# Reading an antibody interface on ribosomal protein uL29

The binder, an antibody Fv, covers a mostly helical surface of bacterial large ribosomal subunit protein uL29, where lysines and arginines surround a strip of hydrophobic side chains.

Target: MTMDAKELRALSPEELREKHRQSKEELFNLRFQSAVGQLTNTSRIREVKRTIARILTVLRDKETGEVAAGVRR

Starting design: VH: EVQLVESGGGLVQPKGSLKLSCATSGFTFSNYEMHWVRQAPGKDLEWVARITSKAENYATYYAASVKDRITISRDDSQSMLYLEMNSLRSEDTAMYYCVRLVLLPGLYILDFWGQGTTLTVSS VL: EIQMTQTTSSLSASLGDRVTISCRASQDIFDYLNWYQQQPDGAVKLLIYYESILESGVPSRFSGSGSGTDYSLTITNLEQEDIATYFCQQGLSPPVTFGGGTKLEIK

Backbone model:
């Protein structure tokens, strides 16, 4: 089960960067497995790309000042 | 809301000088690396210069085509970005954009662009 | 530095059509690719970052795809406001570099 955006928004930027690093490493390995004909779960590349996209979306929202629902400055 | 407003463009003679300005608002300017990007009429976008944030000690970088003729600078207290251009040539004729950089993990994004200001170097 | 190529300099299409704009990098850029829309008046905005993530406020009829050196921007259900020039930009390493742009015209 991949984390949804709500779960990711609860993480610190440091935790999000670490999850991004781990997901990029997994994506690299999956692409290598696919290139050598050894990837059996063909949907996993798409799932990992979706996870990376969610992490980056959350990091960008934090950069633009996104805060928890209902909080004002 | 983020706003970037360039000014200072106009018509100049070859070998002349001009200083472009970019007034910024809606964000903490000192936290962001800033860029100048230009586009000559009918040509591609070309990166010109960048100046890093306060945290990165305001390092400056220039495209080879403009090095030694151009100085990028910033005034964080006024939220202003500048581009001082000397020894102008006809190939410097372009629309000049003030652009904000955001760095996500490993990714350089130019997320907000000003409307641009036009520099024309007479032939 | 990394060179970005958009071999198609212009496209003509009808309202409601689907179009695809291609972009190629001189080396693997690992999905670190952004797309920008430049209006006829010169205004530029970010459309897509990291290959496929839509910037806030961008209509869902825009989408990105690709990997390695080959990337695409797809626009479905073309509308009049989509008349613009579209640029790719590699975001992997400075200096940032741009494709030559693809001008979209609606006939």
């Amino acid at each position: 089960m991949t984390m949804d955006a709500k779960e990711l928004r609860a993480l610190s930027p440091e935790e999000l960067r670490e999850k991004h690093r781990q997901s990029k490493e997994e994506l690299f390995n999956l692409r290598f497995q696919s290139a050598v004909g050894q990837l059996t779960n063909t949907s996993r590349i798409r799932e990992v790309k979706r996870t990376i996209a969610r992490i980056l979306t959350v990091l960008r929202d934090k950069e633009t000042g996104e805060v928890a629902a209902g909080v004002r400055r | 809301e983020v706003q970037l407003v360039e000014s200072g463009g106009g018509l100049v003679q070859p070998k002349g000088s001009l200083k472009l300005s970019c007034a910024t608002s809606g964000f903490t300017f000192s936290n962001y690396e800033m860029h100048w990007v230009r586009q000559a009429p009918g040509k591609d976008l070309e990166w010109v210069a960048r100046i890093t944030s306060k945290a990165e000690n305001y390092a400056t970088y220039y495209a080879a085509s403009v090095k030694d003729r151009i100085t990028i600078s910033r005034d964080d207290s006024q939220s202003m970005l500048y581009l001082e251009m000397n020894s102008l040539r006809s190939e410097d004729t372009a629309m000049y954009y003030c652009v904000r950089l955001v760095l996500l993990p490993g990714l350089y994004i130019l997320d907000f662009w000003g409307q641009g200001t036009t520099l024309t170097v007479s032939s | 530095e990394i060179q970005m190529t958009q071999t198609t300099s212009s496209l003509s299409a009808s309202l409601g059509d689907r179009v695809t704009i291609s972009c190629r990098a001189s080396q693997d850029i690992f999905d670190y690719l952004n797309w920008y829309q430049q209006q006829p008046d010169g205004a530029v905005k970010l459309l897509i970052y990291y290959e496929s993530i839509l910037e806030s406020g961008v209509p869902s009829r825009f989408s990105g795809s690709g990997s390695g050196t080959d990337y695409s921007l797809t626009i479905t259900n073309l509308e009049q406001e989509d008349i613009a020039t579209y640029f790719c930009q590699q975001g992997l390493s400075p200096p940032v570099t741009f494709g030559g742009g693809t001008k979209l015209e609606i006939k």

All structures and binding outcomes here are computed, and none has been measured. Binder residues are labelled heavy or light and numbered sequentially along each chain; all others are the target's. Each trial is compared with the parent, the best design so far.

## The hydrophobic strip and its edges

Q: True or false: Y to F at heavy position 32, with Y to I at light position 50, is predicted to outperform the parent.

A: False, it is predicted to underperform. Light Y50 hydrogen-bonds to K24 and covers target I52 and L56. Isoleucine, lacking a hydroxyl, only rests against K49 and target I52. Heavy F32 gains contact with E63, but the whole pose shifts, obscuring each substitution's share.

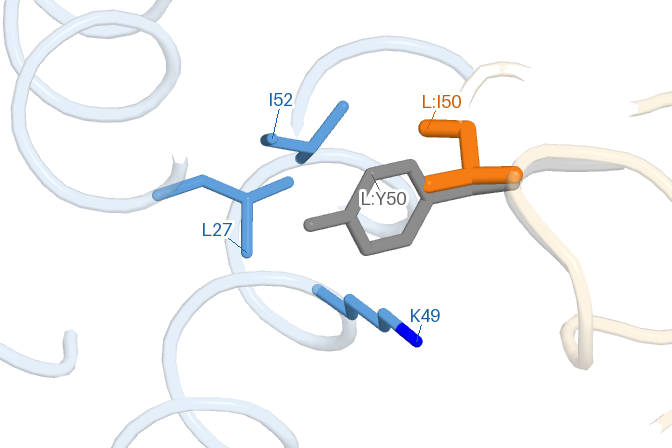
Light Y to I at position 50 near target L27, K49 and I52, with the old binder overlaid on the new pose (old side chain gray, new orange, target blue). These views use one predicted model apiece and draw its polar contacts as dashes; the text goes by what most predictions agree on, which may be fewer bonds.

Q: Do heavy P to V at position 105 and D to Y at 111, with light Y to W at 49 and I to S at 53, make a better predicted binder?

A: No, a far worse one, with no reliable pose. In the parent, heavy P105 nestles against R17, H20, L56 and L59, and light I53 against A53 and L56. Light Y49 and heavy D111 hold R60, the latter through a salt bridge that tyrosine cannot form. Any of these could matter.

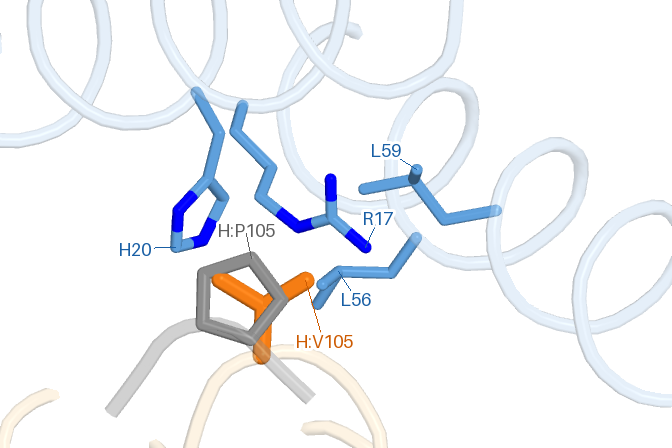
Heavy P to V at position 105, with target R17, H20, L56 and L59.

Q: Is predicted binding lost with heavy V to W at position 102 and L to V at 104, plus light Y to Q at 49 and Y to I at 50?

A: Yes, it declines steeply, and the placement is uncertain. Heavy L104 spans L56, L59 and R60, which valine may be too short to do. Both light tyrosine rings also go, while tryptophan adds bulk near R60 and E63.

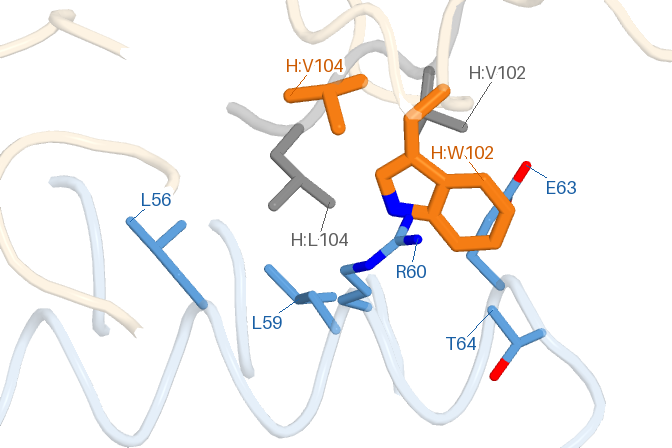
Heavy L to V at position 104 and V to W at 102, overlaid on the parent's pose, with target L56, L59, R60, E63 and T64.

Q: With L to Y at heavy position 104 and F to E at light position 30, is the binder predicted to become less sticky?

A: Yes, much less sticky, and no dependable pose emerges. Tyrosine may be too large for leucine's place against L56 and L59. Light F30 bonds to K24 through its backbone, which glutamate also has, so that contact offers no obvious explanation.

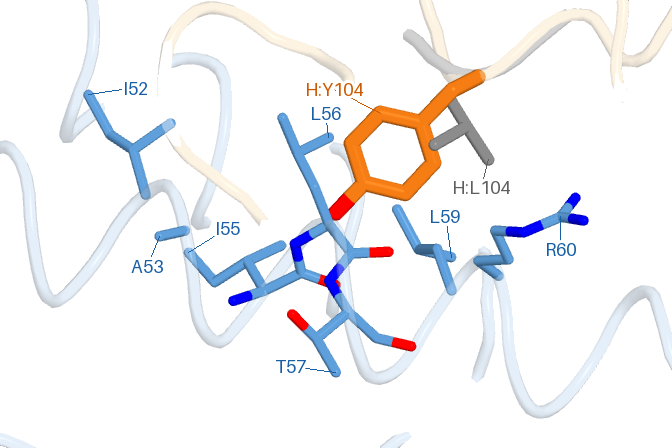
Heavy L to Y at position 104, overlaid on the parent's pose, with target I52, A53 and I55 through R60 except V58.

## Light CDR2 and the surface around K49

Q: True or false: light E to D at position 51, with I to V at 53, is predicted to outperform the parent.

A: True, it is, and the pair becomes the parent. Light D51 keeps the salt bridge to K49 and now also lies against that side chain. Light V53 keeps A53 but lets go of L56, while light D31 gains contact with K49 and light Y50 with A53. Shorter side chains may let the loop sit closer, though neither earns the credit alone.

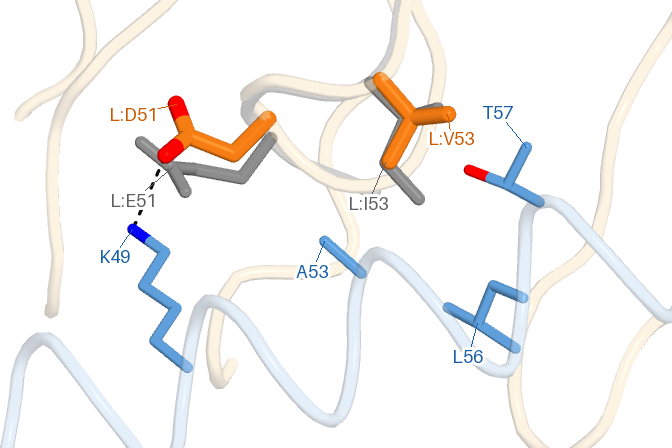
Light E to D at position 51 and I to V at 53, with target K49, A53, L56 and T57.

Q: Does S to I at light position 52 make a better predicted binder?

A: Yes, it does, and it is carried forward. Serine makes no lasting contact, whereas isoleucine reaches K49, R50 and A53. Lysine and arginine have long hydrocarbon stems, which probably suit this nonpolar neighbour. The model also gains the bond from light Y50 to K24 and loses one from heavy Y32 to E63.

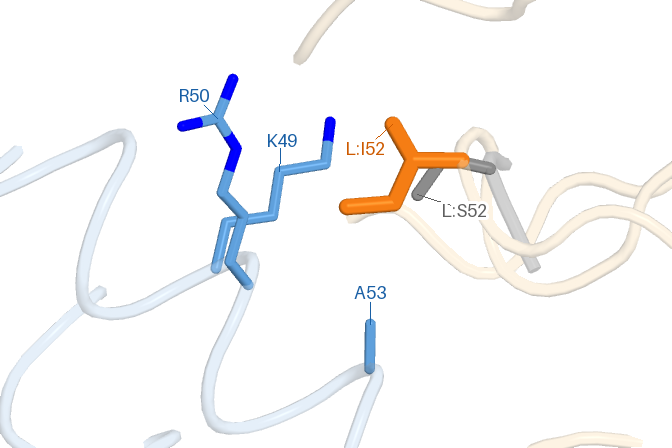
Light S to I at position 52, with target K49, R50 and A53.

Q: Is predicted binding lost with heavy Y to D at position 32, plus light Y to T at 32, Y to L at 50 and D to L at 51?

A: Yes, it falls sharply, leaving no trustworthy pose. Heavy Y32 only grazes the target, but both light tyrosines engage K24, and light D51 pairs with K49. Stripping partners from both lysines is a plausible cause.

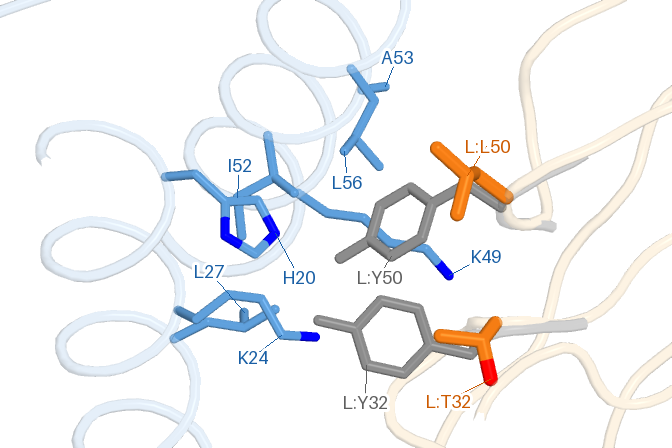
Light Y to L at position 50 and Y to T at 32, overlaid on the parent's pose, with target residues including H20, K24 and K49.

Q: With only Y to V at light position 50, is the binder predicted to become less sticky?

A: Yes, far less sticky. Valine retains L56 but gives up target I52, A53 and the hydrogen bond to K24. It seems too small to replace a ring that serves both hydrophobic and polar neighbours.

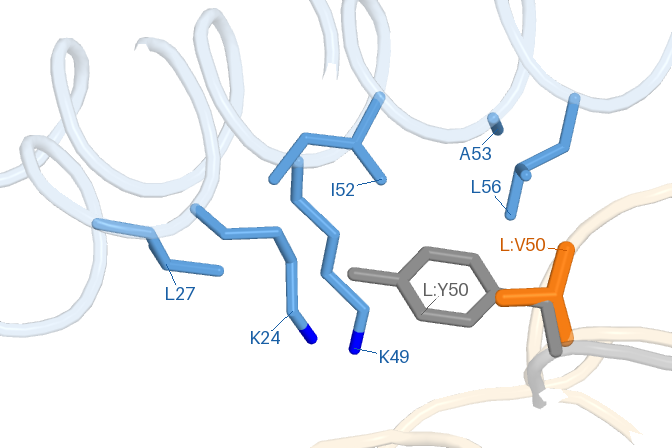
Light Y to V at position 50, with target K24, L27, K49, I52, A53 and L56.

Q: True or false: Y to V at light position 50, together with Y to F at heavy position 32, is predicted to outperform the parent.

A: False, it is predicted to underperform, though by less than valine alone. Light V50 again reaches only L56. Heavy F32 settles against T64, which tyrosine merely brushes, and heavy P105 gains L56, so phenylalanine may offset part of the loss.

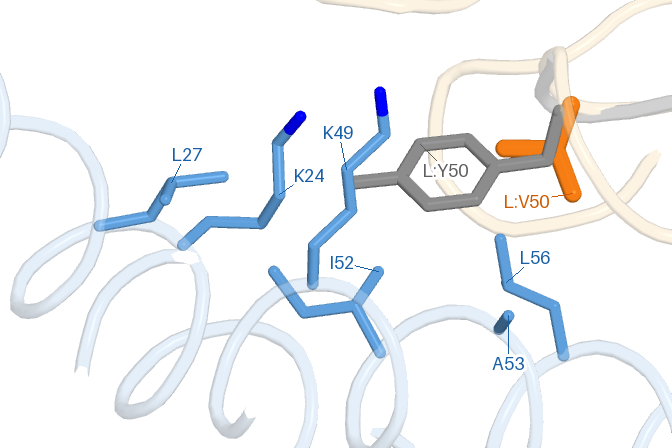
Light Y to V at position 50 in the double variant, with target K24, L27, K49, I52, A53 and L56.

Q: Does F to P at heavy position 112, with I to N at light position 52, make a better predicted binder?

A: No, a worse one. Polar asparagine only skims K49 and A53, and the bond from light Y50 to K24 disappears as that from heavy Y32 to E63 returns. This resembles undoing the isoleucine gain, although proline also loses a faint R60 contact and may strain its loop.

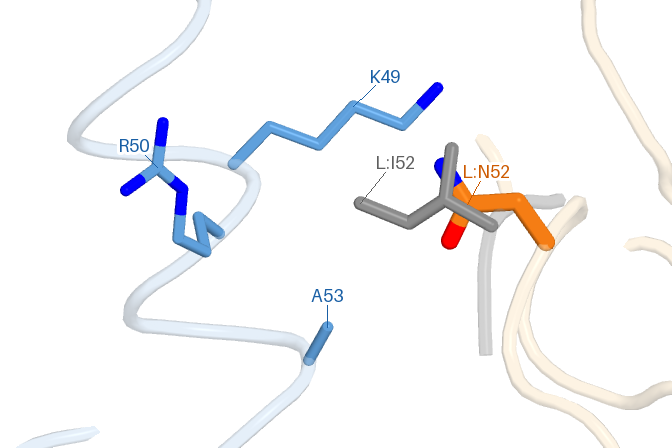
Light I to N at position 52, with target K49, R50 and A53.

Q: Is predicted binding lost with Y to R at light position 50?

A: Yes, it drops greatly, and the binder cannot be placed reliably. Arginine removes the ring covering target I52, A53 and L56, and brings a positive charge near K24 and K49 that is probably repelled.

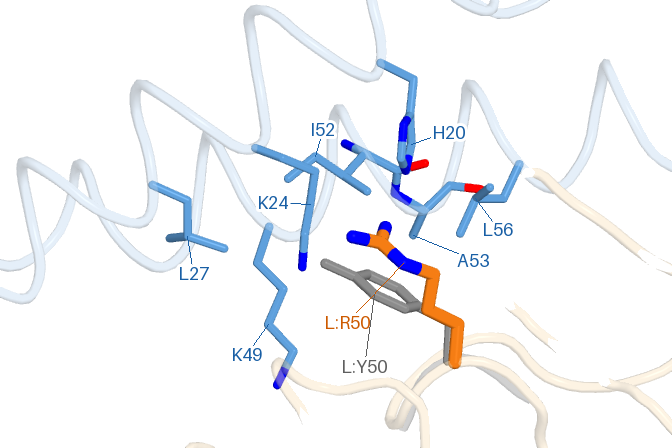
Light Y to R at position 50, overlaid on the parent's pose, with target residues including K24, K49, I52 and L56.

Q: With light Y to M at position 50, I to D at 52, V to M at 53 and E to Y at 55, is the binder predicted to become less sticky?

A: Yes, much less sticky, with no credible pose. The substitutions replace the partner of K24, both nonpolar side chains of light positions 52 and 53 beside A53, and an acid paired with R60. A new aspartate near K49 and R50 apparently cannot compensate.

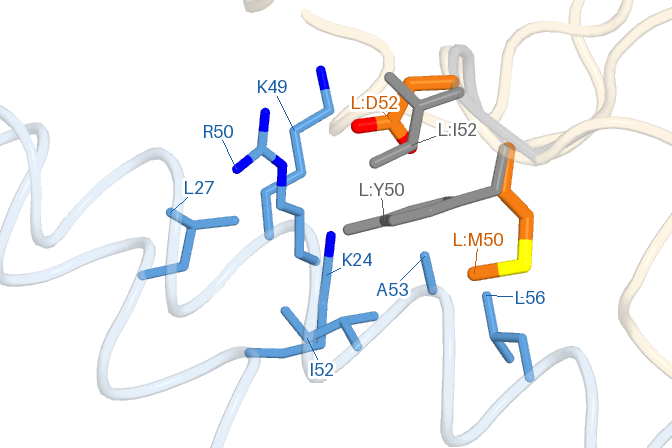
Light Y to M at position 50 and I to D at 52, overlaid on the parent's pose, with target residues including K24, K49, R50 and A53.

## The rim near T64 and R31

Q: True or false: heavy Y to F at position 32 and L to A at 101, with light V to I at 53 and P to L at 95, are predicted to outperform the parent.

A: True, and all four enter the new parent. Heavy F32 rests against T64, and light I53, the starting residue restored, touches A53 as valine does. Heavy A101 and light L95 make no steady contact, so any effect is presumably indirect. Heavy R100 gains a salt bridge to E66 and light Y32 a hydrogen bond to H20, although heavy D111 now sits near the like-charged E66. The gain belongs to the set.

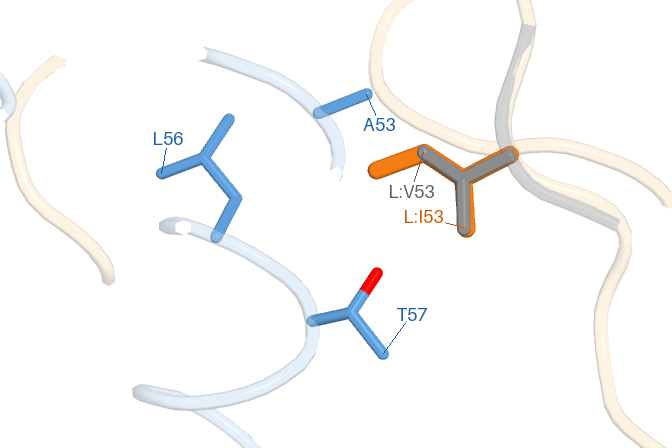
Light V to I at position 53, with target A53, L56 and T57.

Q: Does D to N at light position 31 make a better predicted binder?

A: No, a worse one. Aspartate forms salt bridges with R31 and K49. Asparagine, similar in shape but neutral, hydrogen-bonds to R31 and merely touches K49. Light F30 and light Y50 also lose their bonds to K24, suggesting that the charge steadies this whole region.

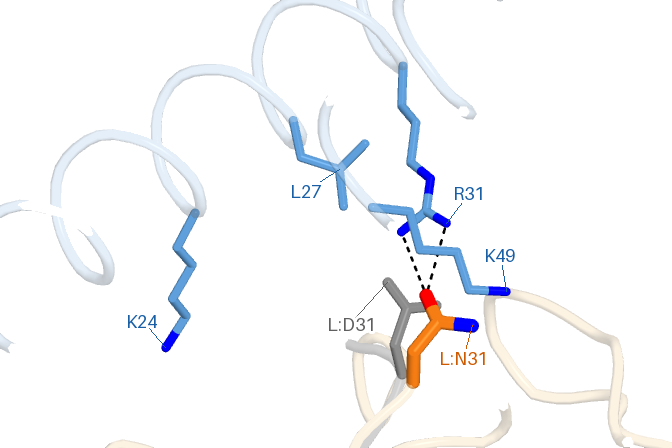
Light D to N at position 31, with target K24, L27, R31 and K49.

Q: Is predicted binding lost with heavy F to R at position 32 and L to V at 107?

A: Yes, it declines. Arginine trades the T64 contact for a salt bridge to E63, while valine brushes H20 instead of L56. The pose shifts, separating heavy R100 from E66 and heavy L104 from L56. The new contacts seem not to repay those losses.

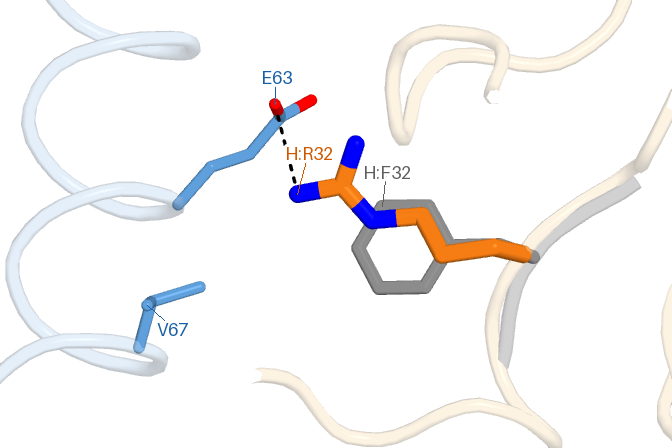
Heavy F to R at position 32 near target E63 and V67, with the old binder overlaid on the new pose.

Q: With heavy F to P at position 32, plus light Y to W at 32, Y to H at 50 and E to N at 55, is the binder predicted to become less sticky?

A: Yes, far less sticky, and its pose is unresolved. The parent's side chains here engage T64, H20, K24, the hydrophobic strip and R60. Both tyrosine hydroxyls and an acid vanish together, so no single cause stands out.

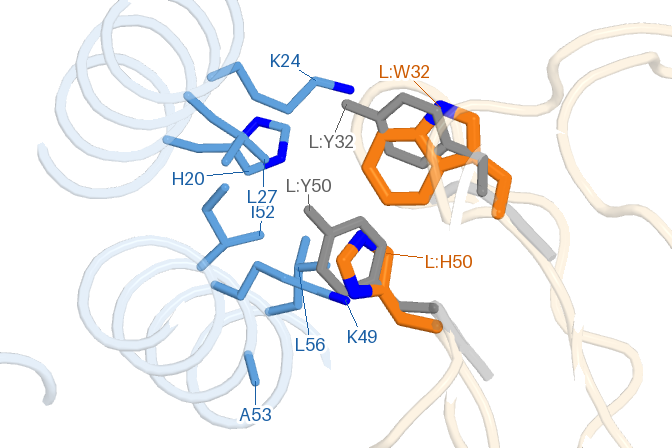
Light Y to H at position 50 and Y to W at 32, with target residues including H20, K24, I52 and L56.

## What the target wants

The best design is predicted to bind far better than the start, with a confidently modelled interface. It carries heavy F32 and A101, and light D51, I52 and L95.

Final design: VH: EVQLVESGGGLVQPKGSLKLSCATSGFTFSNFEMHWVRQAPGKDLEWVARITSKAENYATYYAASVKDRITISRDDSQSMLYLEMNSLRSEDTAMYYCVRAVLLPGLYILDFWGQGTTLTVSS VL: EIQMTQTTSSLSASLGDRVTISCRASQDIFDYLNWYQQQPDGAVKLLIYYDIILESGVPSRFSGSGSGTDYSLTITNLEQEDIATYFCQQGLSPLVTFGGGTKLEIK

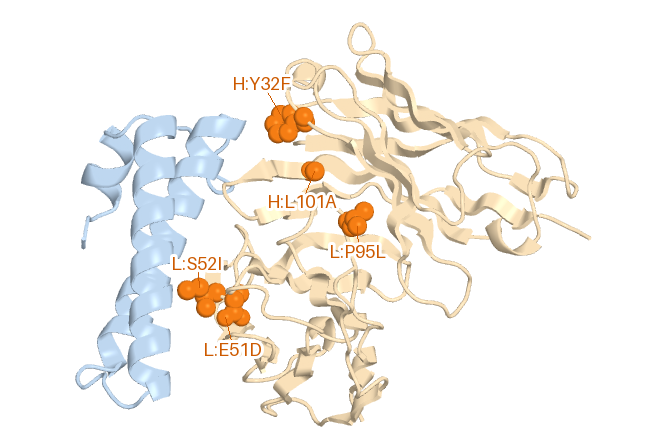
The final complex, with the target pale blue, the binder pale orange and side chains differing from the start as orange spheres.

The predictions favor tyrosine at light position 50, linking K24 to target I52, A53 and L56; every variant replacing it fares worse. Single substitutions also support a nonpolar isoleucine at light position 52, against K49, R50 and A53, and a negative charge at light position 31, between R31 and K49.

Other preferences rest on combined substitutions and are less certain. They include acids at light 51 for K49 and at light 55 and heavy 111 for R60, and tyrosines at light 32 and 49. Heavy L104 and P105 supply nonpolar cover around L59, and heavy F32 does so at T64.

The predictions argue against shrinking or positively charging light position 50, neutralizing the acids that face basic residues, and replacing several established contacts at once.